Engineer: The target is a putative Se/S carrier protein-like domain-containing protein from Bacillota, possibly just one domain of it: MEEYGLTTFKSTQFALQGESILKEEKIIFKTIPTPREVSQSCGLALLFGIDDIEEVKNLIEEKRLNIDGLYKYTKENHRAKAEKIL

The starting binder is a nanobody: QVQLVESGGGLVQPGGSLRLSCAASGFALSLYGNYWVRQAPGKGPEWLSHMNSTGREIKYTDSVKGRFTISRDNAKNTLYLQMNSLKPDDTAVYYCVAKYPLDPELTYWGQGTQVTVSS

Predicted structure:
């Protein structure tokens, strides 16, 4: 079972700004197509480690990230689910 | 050649202190989430503490909170566990673990160091 943090965005511009902020904070992440388990209009999401969720949550609360949602993203036996945190 | 090597275990009396070290080679600890895990005889592994790769998020399980402190020296590529107010129930093999944030199945374990708390 693989667990991750996932942020989604309302626009590509917000996703690109998010990439810049996570890189500045040295948070390890990967940009992926928004998973089907999360229905969003923007096609880009940021995937990061499960242990970094609180740090990313703090960035959201400080308004340094403009997100659509923050999720715990879990993969097990070729299945995935997203549990909304914000 | 990736390696994690724990040291600093031993025999200590109840109420005593130990500092465990975990020296990493072949990779940078600061690119991984870092954990201390212990396993007492006949029990499953207990995940005691972790530090995220940035070092800004640190968590402890309730059984060690306030007594144990995780820290990392990036220049020495070494993780530490300061253990104070030790109890017989802390007797276990202690492991250092590093997990890559974007591939949690990419996980390295040290060999473990024995800690025994007894009169």
């Amino acid at each position: 079972m693989e667990e991750y943090g996932l942020t989604t965005f309302k626009s590509t511009q917000f996703a690109l700004q998010g990439e810049s902020i996570l890189k500045e904070e040295k948070i390890i992440f990967k940009t992926i197509p928004t998973p089907r388990e999360v229905s969003q209009s923007c096609g880009l999401a940021l995937l990061f480690g499960i242990d970094d969720i609180e740090e990313v949550k703090n960035l959201i609360e400080e308004k340094r990230l403009n997100i659509d949602g923050l999720y715990k993203y879990t993969k097990e036996n070729h299945r995935a689910k997203a549990e909304k945190i914000l | 050649q990736v390696q994690l090597v724990e040291s600093g275990g031993g025999l200590v009396q109840p109420g005593g202190s130990l500092r465990l070290s975990c020296a990493a080679s072949g990779f940078a600890l600061s690119l991984y989430g870092n954990y201390w895990v212990r396993q007492a005889p006949g029990k499953g592994p207990e995940w005691l503490s972790h530090m995220n790769s940035t070092g800004r998020e640190i968590k402890y399980t309730d059984s060690v909170k306030g007594r144990f402190t995780i820290s990392r020296d990036n220049a020495k590529n070494t993780l530490y566990l300061q253990m104070n107010s030790l109890k017989p129930d802390d007797t276990a093999v202690y492991y250092c673990v590093a997990k890559y944030p974007l591939d949690p199945e990419l996980t390295y374990w040290g060999q473990g160091t024995q800690v025994t708390v007894s009169s």

Numbering is sequential along each chain, with no antibody scheme. What does the site look like?

Analyst: The target presents a largely hydrophobic patch of strand and loop, including Y4, I27, I28, F29, K30, F48 and G49, beside acidic helical residues E25, D51, D52, E54 and E55. The binder's CDR3 starts against the patch, and its CDR2 mostly faces the acids. All structures and binding outcomes here come from computation, not measurement.

Engineer: Tell me whether S53D/P101E affects binding.

Analyst: It seems to: predicted binding weakens sharply. In the starting binder, S53 grazes the target's I28 and D52, and P101 rests on I28. The variant has no reliable pose. Adding acids near an acidic surface may be costly, but the two mutations can't be separated.

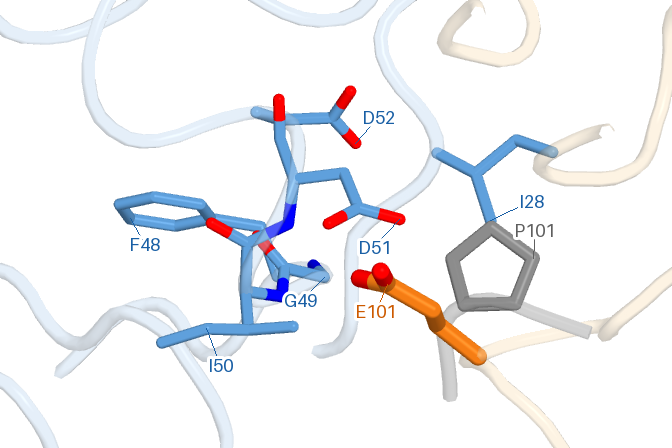
P101E, laid onto the earlier pose near target I28, G49 and D52, with the old side chain gray, the new one orange and target residues blue. In every panel, a dashed line is a polar contact in that particular model; the discussion ignores those that don't recur across predictions.

Engineer: Should I expect L31R/E57L to boost binding?

Analyst: Yes, a boost is likely. In CDR1, R31 lies against the target's I28, which leucine only brushed. In CDR2, L57 keeps glutamate's contacts with the target's E54 and E55 without the negative charge. Binder N52 stops packing against target D51. Less charge repulsion and closer packing could each help. This becomes the working design.

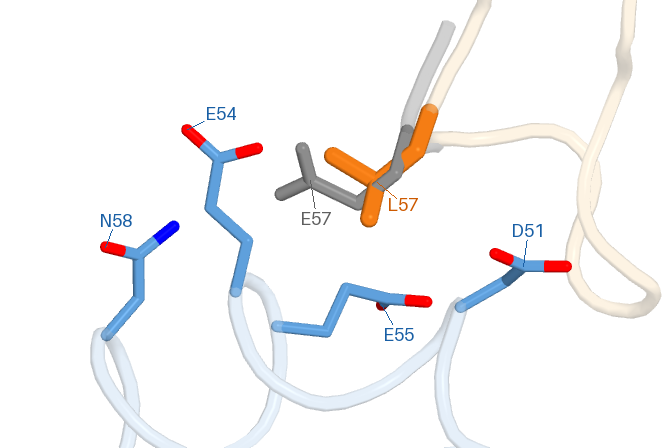
E57L beside target D51, E54, E55 and N58.

Engineer: Should P101R go into the affinity-maturation round?

Analyst: No; it is predicted to undermine binding badly. Proline sits against the target's I28, whereas arginine leaves the complex without a credible pose. Even beside an acidic surface, a positive charge apparently can't replace the compact ring, which may also shape CDR3.

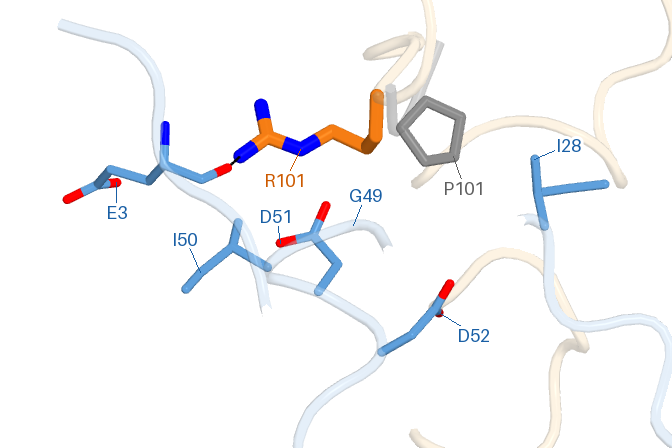
P101R near target I28, G49, D51 and D52.

Engineer: Does L102N give better affinity than the working design has?

Analyst: No, far poorer predicted affinity. The binder's L102 nestles among target I28, F29, K30 and F48, and with asparagine no dependable pose emerges. A polar amide is probably a poor substitute on that greasy surface.

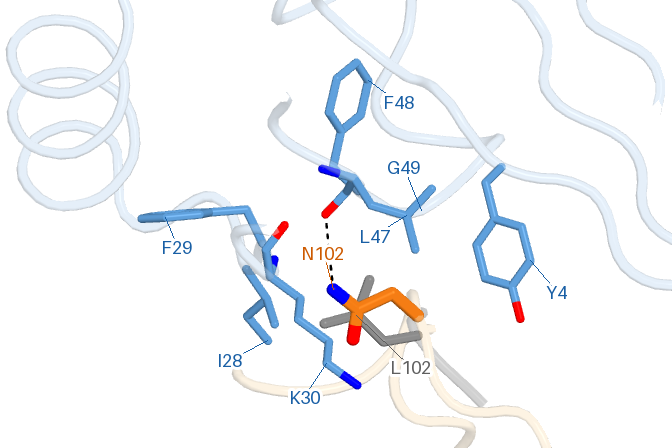
L102N among target I28, F29, K30 and F48.

Engineer: True or false: with Y35E/S53Y, the binder no longer binds as well as the working design.

Analyst: True, it is predicted to bind much less well. Binder Y35 hydrogen-bonds to target D51, while E35 finds no lasting partner. Y53 gains over serine, lying against target I27, I28 and D52 and hydrogen-bonding to D52 and the I28 backbone. But binder N52 loses its bonds to target D52 and E55, and binder T54 leaves target I27. The new ring may be displacing its neighbours, or the added acid may be responsible.

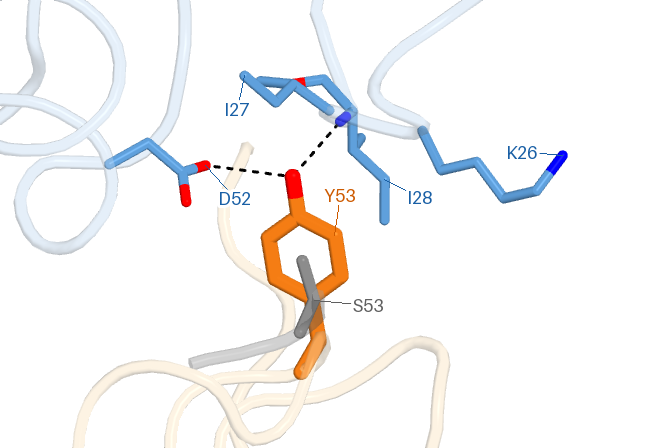
S53Y beside target I27, I28 and D52.

Engineer: Tell me whether T107E affects binding.

Analyst: It doesn't appear to, in the predictions. Neither side chain at this CDR3 position holds a contact with the target, which probably explains the tolerance. Binder P104 newly touches target E2, to no evident benefit. The working design keeps T107.

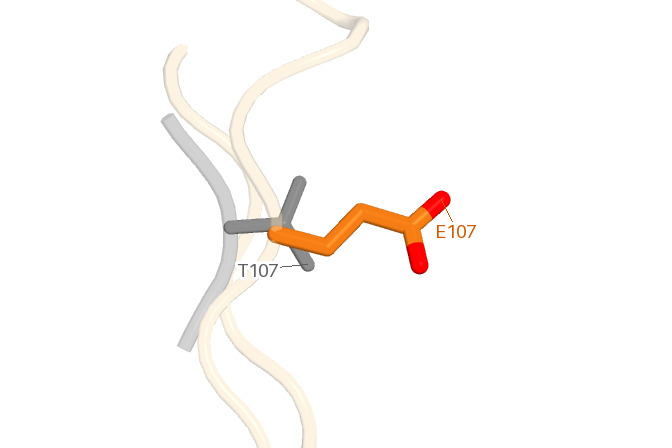
T107E, with no target residue close enough to be drawn.

Engineer: Should I expect R56A to boost binding?

Analyst: No, expect a decline. The binder's R56 forms salt bridges with target E25 and E55, hydrogen-bonds to the E25 backbone and lies along E55. Alanine retains only the packing on E55, so it seems to give up arginine's reach with nothing in exchange.

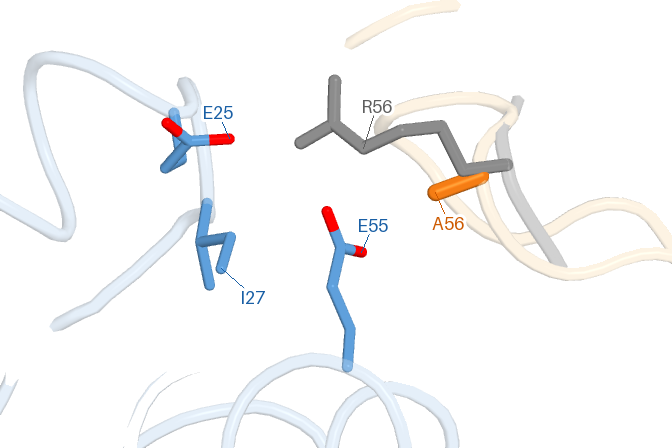
R56A near target E25, I27 and E55.

Engineer: Should R56N go into the affinity-maturation round?

Analyst: No; it seems to undermine modelled binding. Asparagine touches and hydrogen-bonds to target E55, but both salt bridges and the bond to the E25 backbone disappear. Binder P104 also leaves target Y4. A short amide apparently makes up too little of the loss.

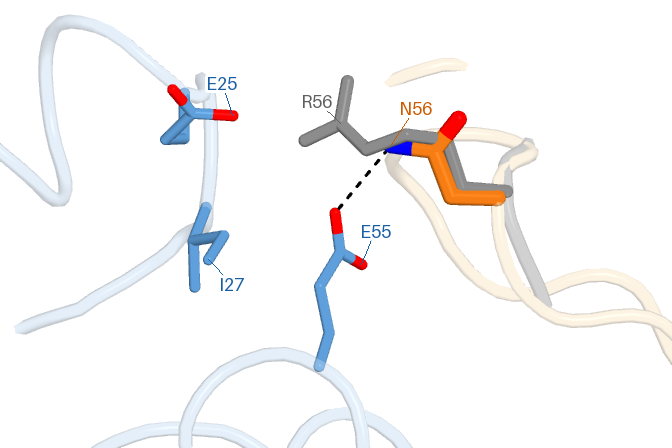
R56N near target E25, I27 and E55.

Engineer: Does G33Y give better affinity than the working design has?

Analyst: Yes, better predicted affinity. Glycine at this CDR1 position makes no steady contact. Tyrosine lies against target G49, D51 and D52, hydrogen-bonding to D52 and to the backbone of G49, I50 and D51. It appears to fill unused space with a ring that can both pack and bond.

Its neighbours adjust. Binder Y35 and H50 let go of target D51, binder N52 bonds to that residue's backbone, and binder L57 shifts from target E54 to D51. Binder P104 also meets target E2. G33Y joins the working design.

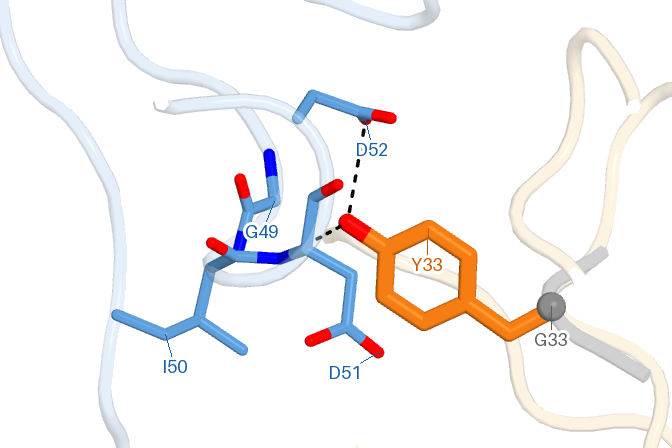
G33Y beside target G49, I50, D51 and D52.

Engineer: True or false: with Y33L/S53T/R56H/L57G, the binder no longer binds as well as the working design.

Analyst: True, predicted binding is far weaker, and the pose is uncertain. Leucine can't supply Y33's side-chain hydrogen bonding, histidine lacks R56's reach toward target E25, and glycine removes the side chain touching target D51. S53T alters only a glancing contact with target I28. Several of these could contribute.

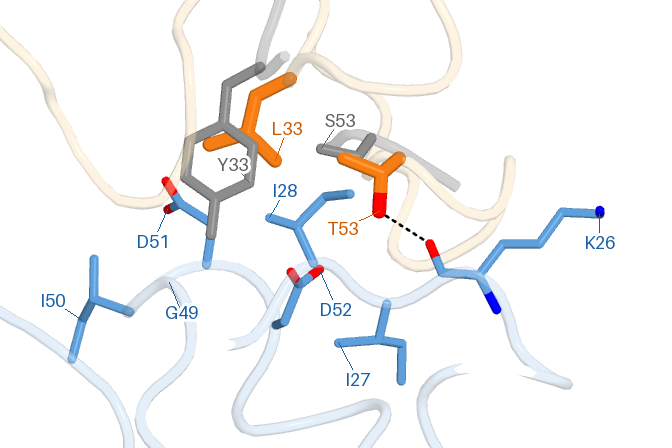
Y33L and S53T near target I28, G49, D51 and D52.

Engineer: Tell me whether R56Y/Y100F/L102I/P104A affects binding.

Analyst: It seems to: predicted binding improves. Y56 gives up arginine's salt bridges and its bond to target E25, and instead lies against target E54 and E55. F100 keeps tyrosine's contact with target I28. I102 holds all of leucine's partners and adds target Y4, while A104 drops proline's contact with target E2.

Broader packing may be the gain, though no one mutation can be credited. The salt bridges are evidently dispensable in this combination. All four enter the working design.

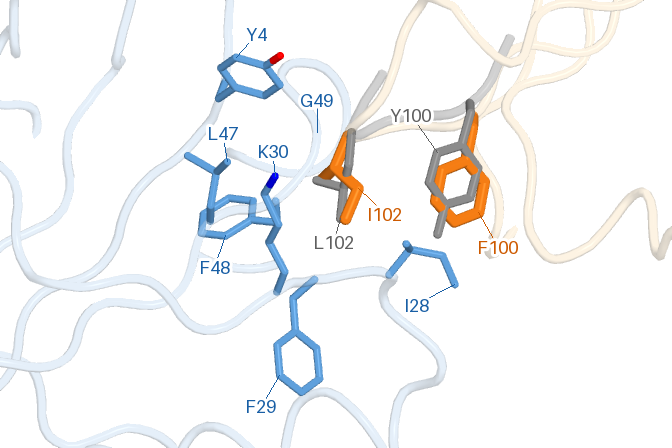
L102I and Y100F by target Y4, I28, F29, K30 and F48.

Engineer: Should I expect P101V to boost binding?

Analyst: No, expect a steep decline. Valine touches target I28 just as proline does. Binder Y56 gains a hydrogen bond to target N58, and binder E105 comes near the like-charged target E2. These contacts hardly explain so large a drop; proline's restraint on the CDR3 backbone may be what counts.

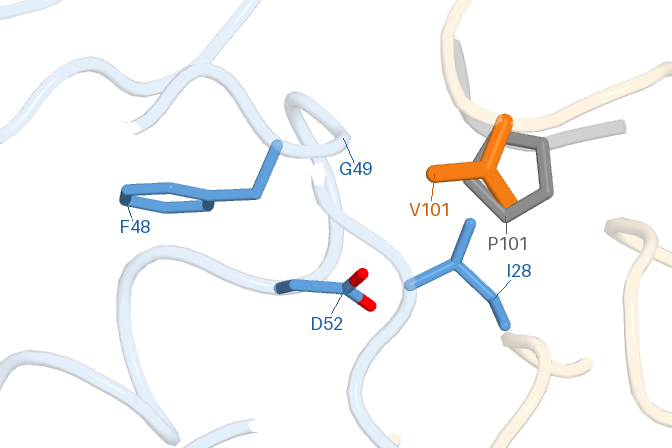
P101V near target I28, F48, G49 and D52.

Engineer: Should Y33W/I102L go into the affinity-maturation round?

Analyst: No; it is predicted to undermine binding severely. Tryptophan lies against target G49, I50 and D51 but makes none of tyrosine's hydrogen bonds and loses target D52. L102 keeps isoleucine's partners except target K30. Earlier working designs carry L102, so I suspect the tryptophan more, though it isn't tested alone.

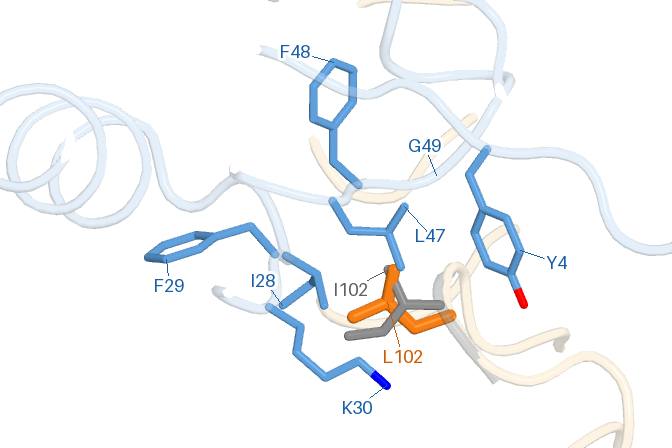
I102L among target Y4, I28, F29, K30 and F48.

Engineer: Does T54R/L57M give better affinity than the working design has?

Analyst: No, much poorer predicted affinity. Binder T54 touches and hydrogen-bonds to target E55. Arginine makes salt bridges with target E25 and E55, bonds to the E25 backbone and packs against both acids and I27. M57 touches target D51 as leucine does, while binder Y56 loses target E54. The contacts look richer overall, so they leave the result unexplained.

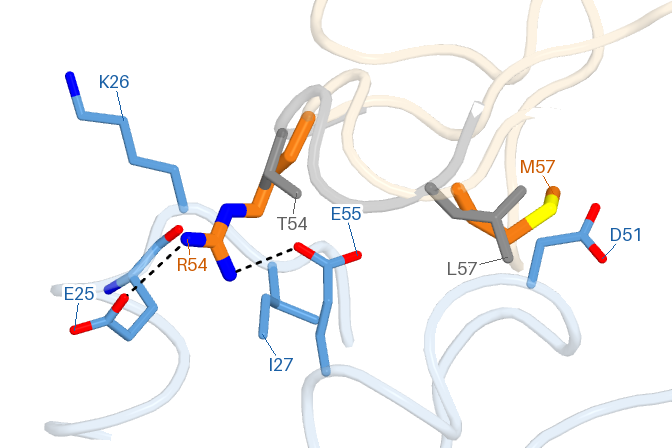
T54R and L57M near target E25, I27, D51 and E55.

Engineer: True or false: with Y33K/S53Y/T54S/Y56I, the binder no longer binds as well as the working design.

Analyst: True, it is expected to bind far less well. K33 trades tyrosine's network for a salt bridge with target D51, and S54 and I56 lose their predecessors' hold on the acidic helix. Y53 again engages target I27, I28 and D52, and binder N52 again loses bonds, here to target D52 and the D51 backbone. Binder R31 leaves target I28, while A104 reaches target E2. The losses plausibly outweigh the gains.

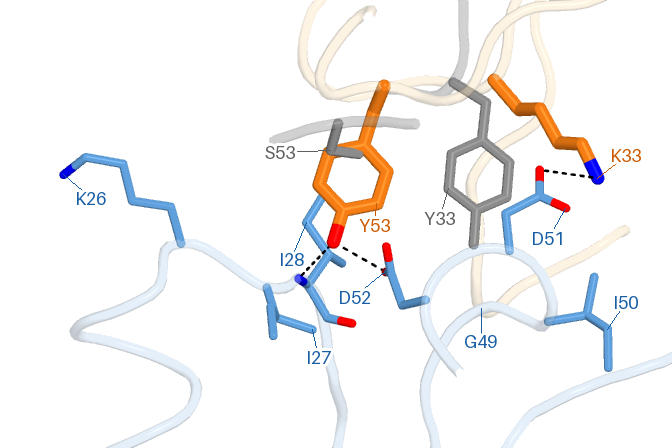
Y33K and S53Y near target I27, I28, D51 and D52.

Engineer: Tell me whether Y33F/Y56F/F100I/P101R affects binding.

Analyst: It seems to: predicted binding falls steeply, with no trustworthy pose. Both tyrosines facing the target's acids lose their hydroxyls, and both CDR3 residues resting on target I28 are replaced. P101R is very damaging alone in an earlier design, so this says little about the other mutations.

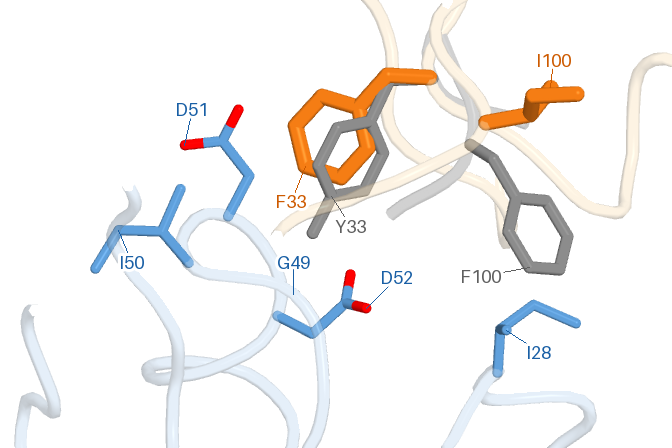
Y33F and F100I, laid onto the earlier pose near target I28, G49, D51 and D52.

Engineer: Should I expect R31Y/Y56E/L57E/P101S to boost binding?

Analyst: No, expect a large decline. No convincing pose remains. The binder's R31 and P101, both against target I28, are replaced, and glutamates take over positions facing target D51, E54 and E55. Charge repulsion and a looser CDR3 are both plausible causes.

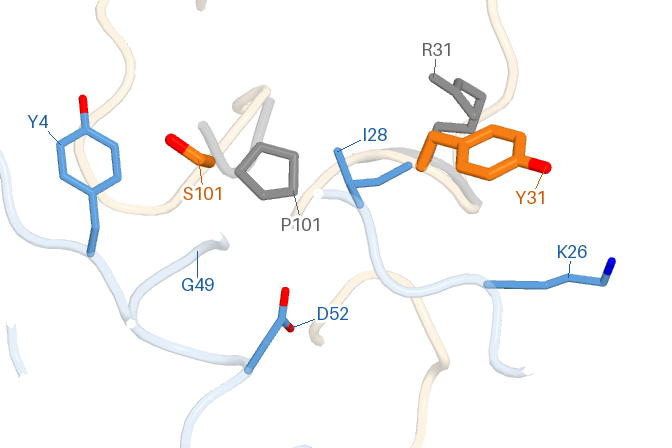
R31Y and P101S, laid onto the earlier pose near target K26, I28, G49 and D52.

Engineer: Should R31K/Y56R/L57P/F100V go into the affinity-maturation round?

Analyst: No; it seems to undermine predicted binding heavily. K31 keeps arginine's contact with target I28. R56 swaps tyrosine's packing for a salt bridge to target E55 and a bond to the D51 backbone. P57 loses target D51, V100 loses target I28, and binder T54 stops packing against target E55. Binder S53 gains a bond to target D52 and binder I58 touches D51, apparently too little compensation. Proline might also distort CDR2.

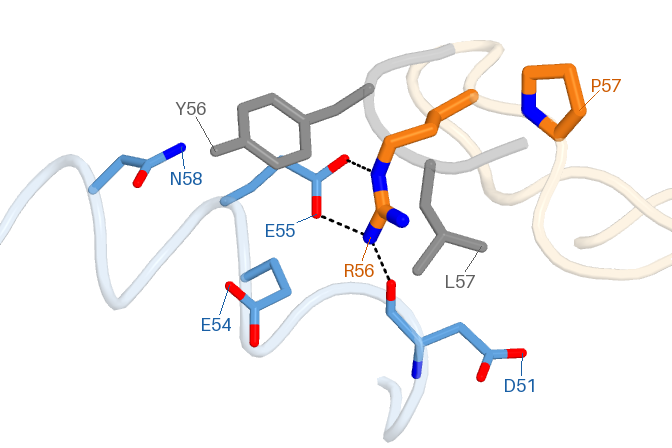
Y56R and L57P near target D51, E54, E55 and N58.

Engineer: Which design comes out best overall?

Analyst: The working design, carrying L31R/G33Y/R56Y/E57L/Y100F/L102I/P104A, has a confidently modelled interface and is predicted to bind far better than the start: QVQLVESGGGLVQPGGSLRLSCAASGFALSRYYNYWVRQAPGKGPEWLSHMNSTGYLIKYTDSVKGRFTISRDNAKNTLYLQMNSLKPDDTAVYYCVAKFPIDAELTYWGQGTQVTVSS

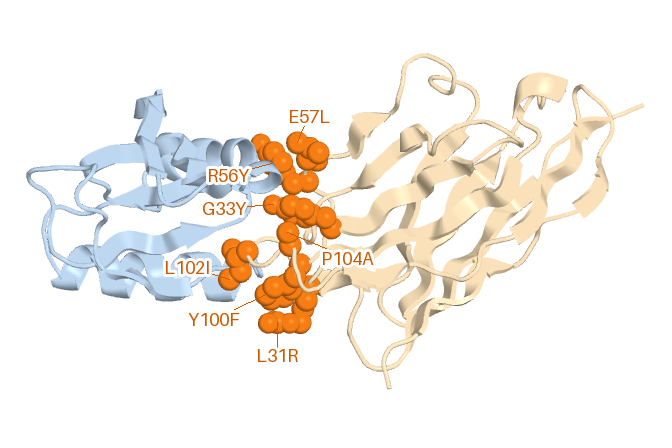
The whole final complex, target pale blue and binder pale orange, with side chains that differ from the start as orange spheres.

Engineer: What does this target want from a binder?

Analyst: On the hydrophobic patch, the predictions favor an aromatic ring at binder position 100 and proline at 101, joining R31 against target I28. At 102 they favor a branched hydrophobe spanning target Y4, I28, F29, K30 and F48. Across target G49 to D52, they favor tyrosine at binder position 33, offering both packing and hydrogen bonds.

On the acidic helix, they favor keeping the binder's hydrogen-bonding H50, N52 and T54, with a long or aromatic side chain at 56 and uncharged leucine at 57, though several of these are never tested alone.

They argue against replacing P101, putting a polar residue at 102 or shortening 56. More tentatively, they discourage bulk at 53 and new acids facing the target's own. Extra salt bridges alone are no guarantee of better predicted binding.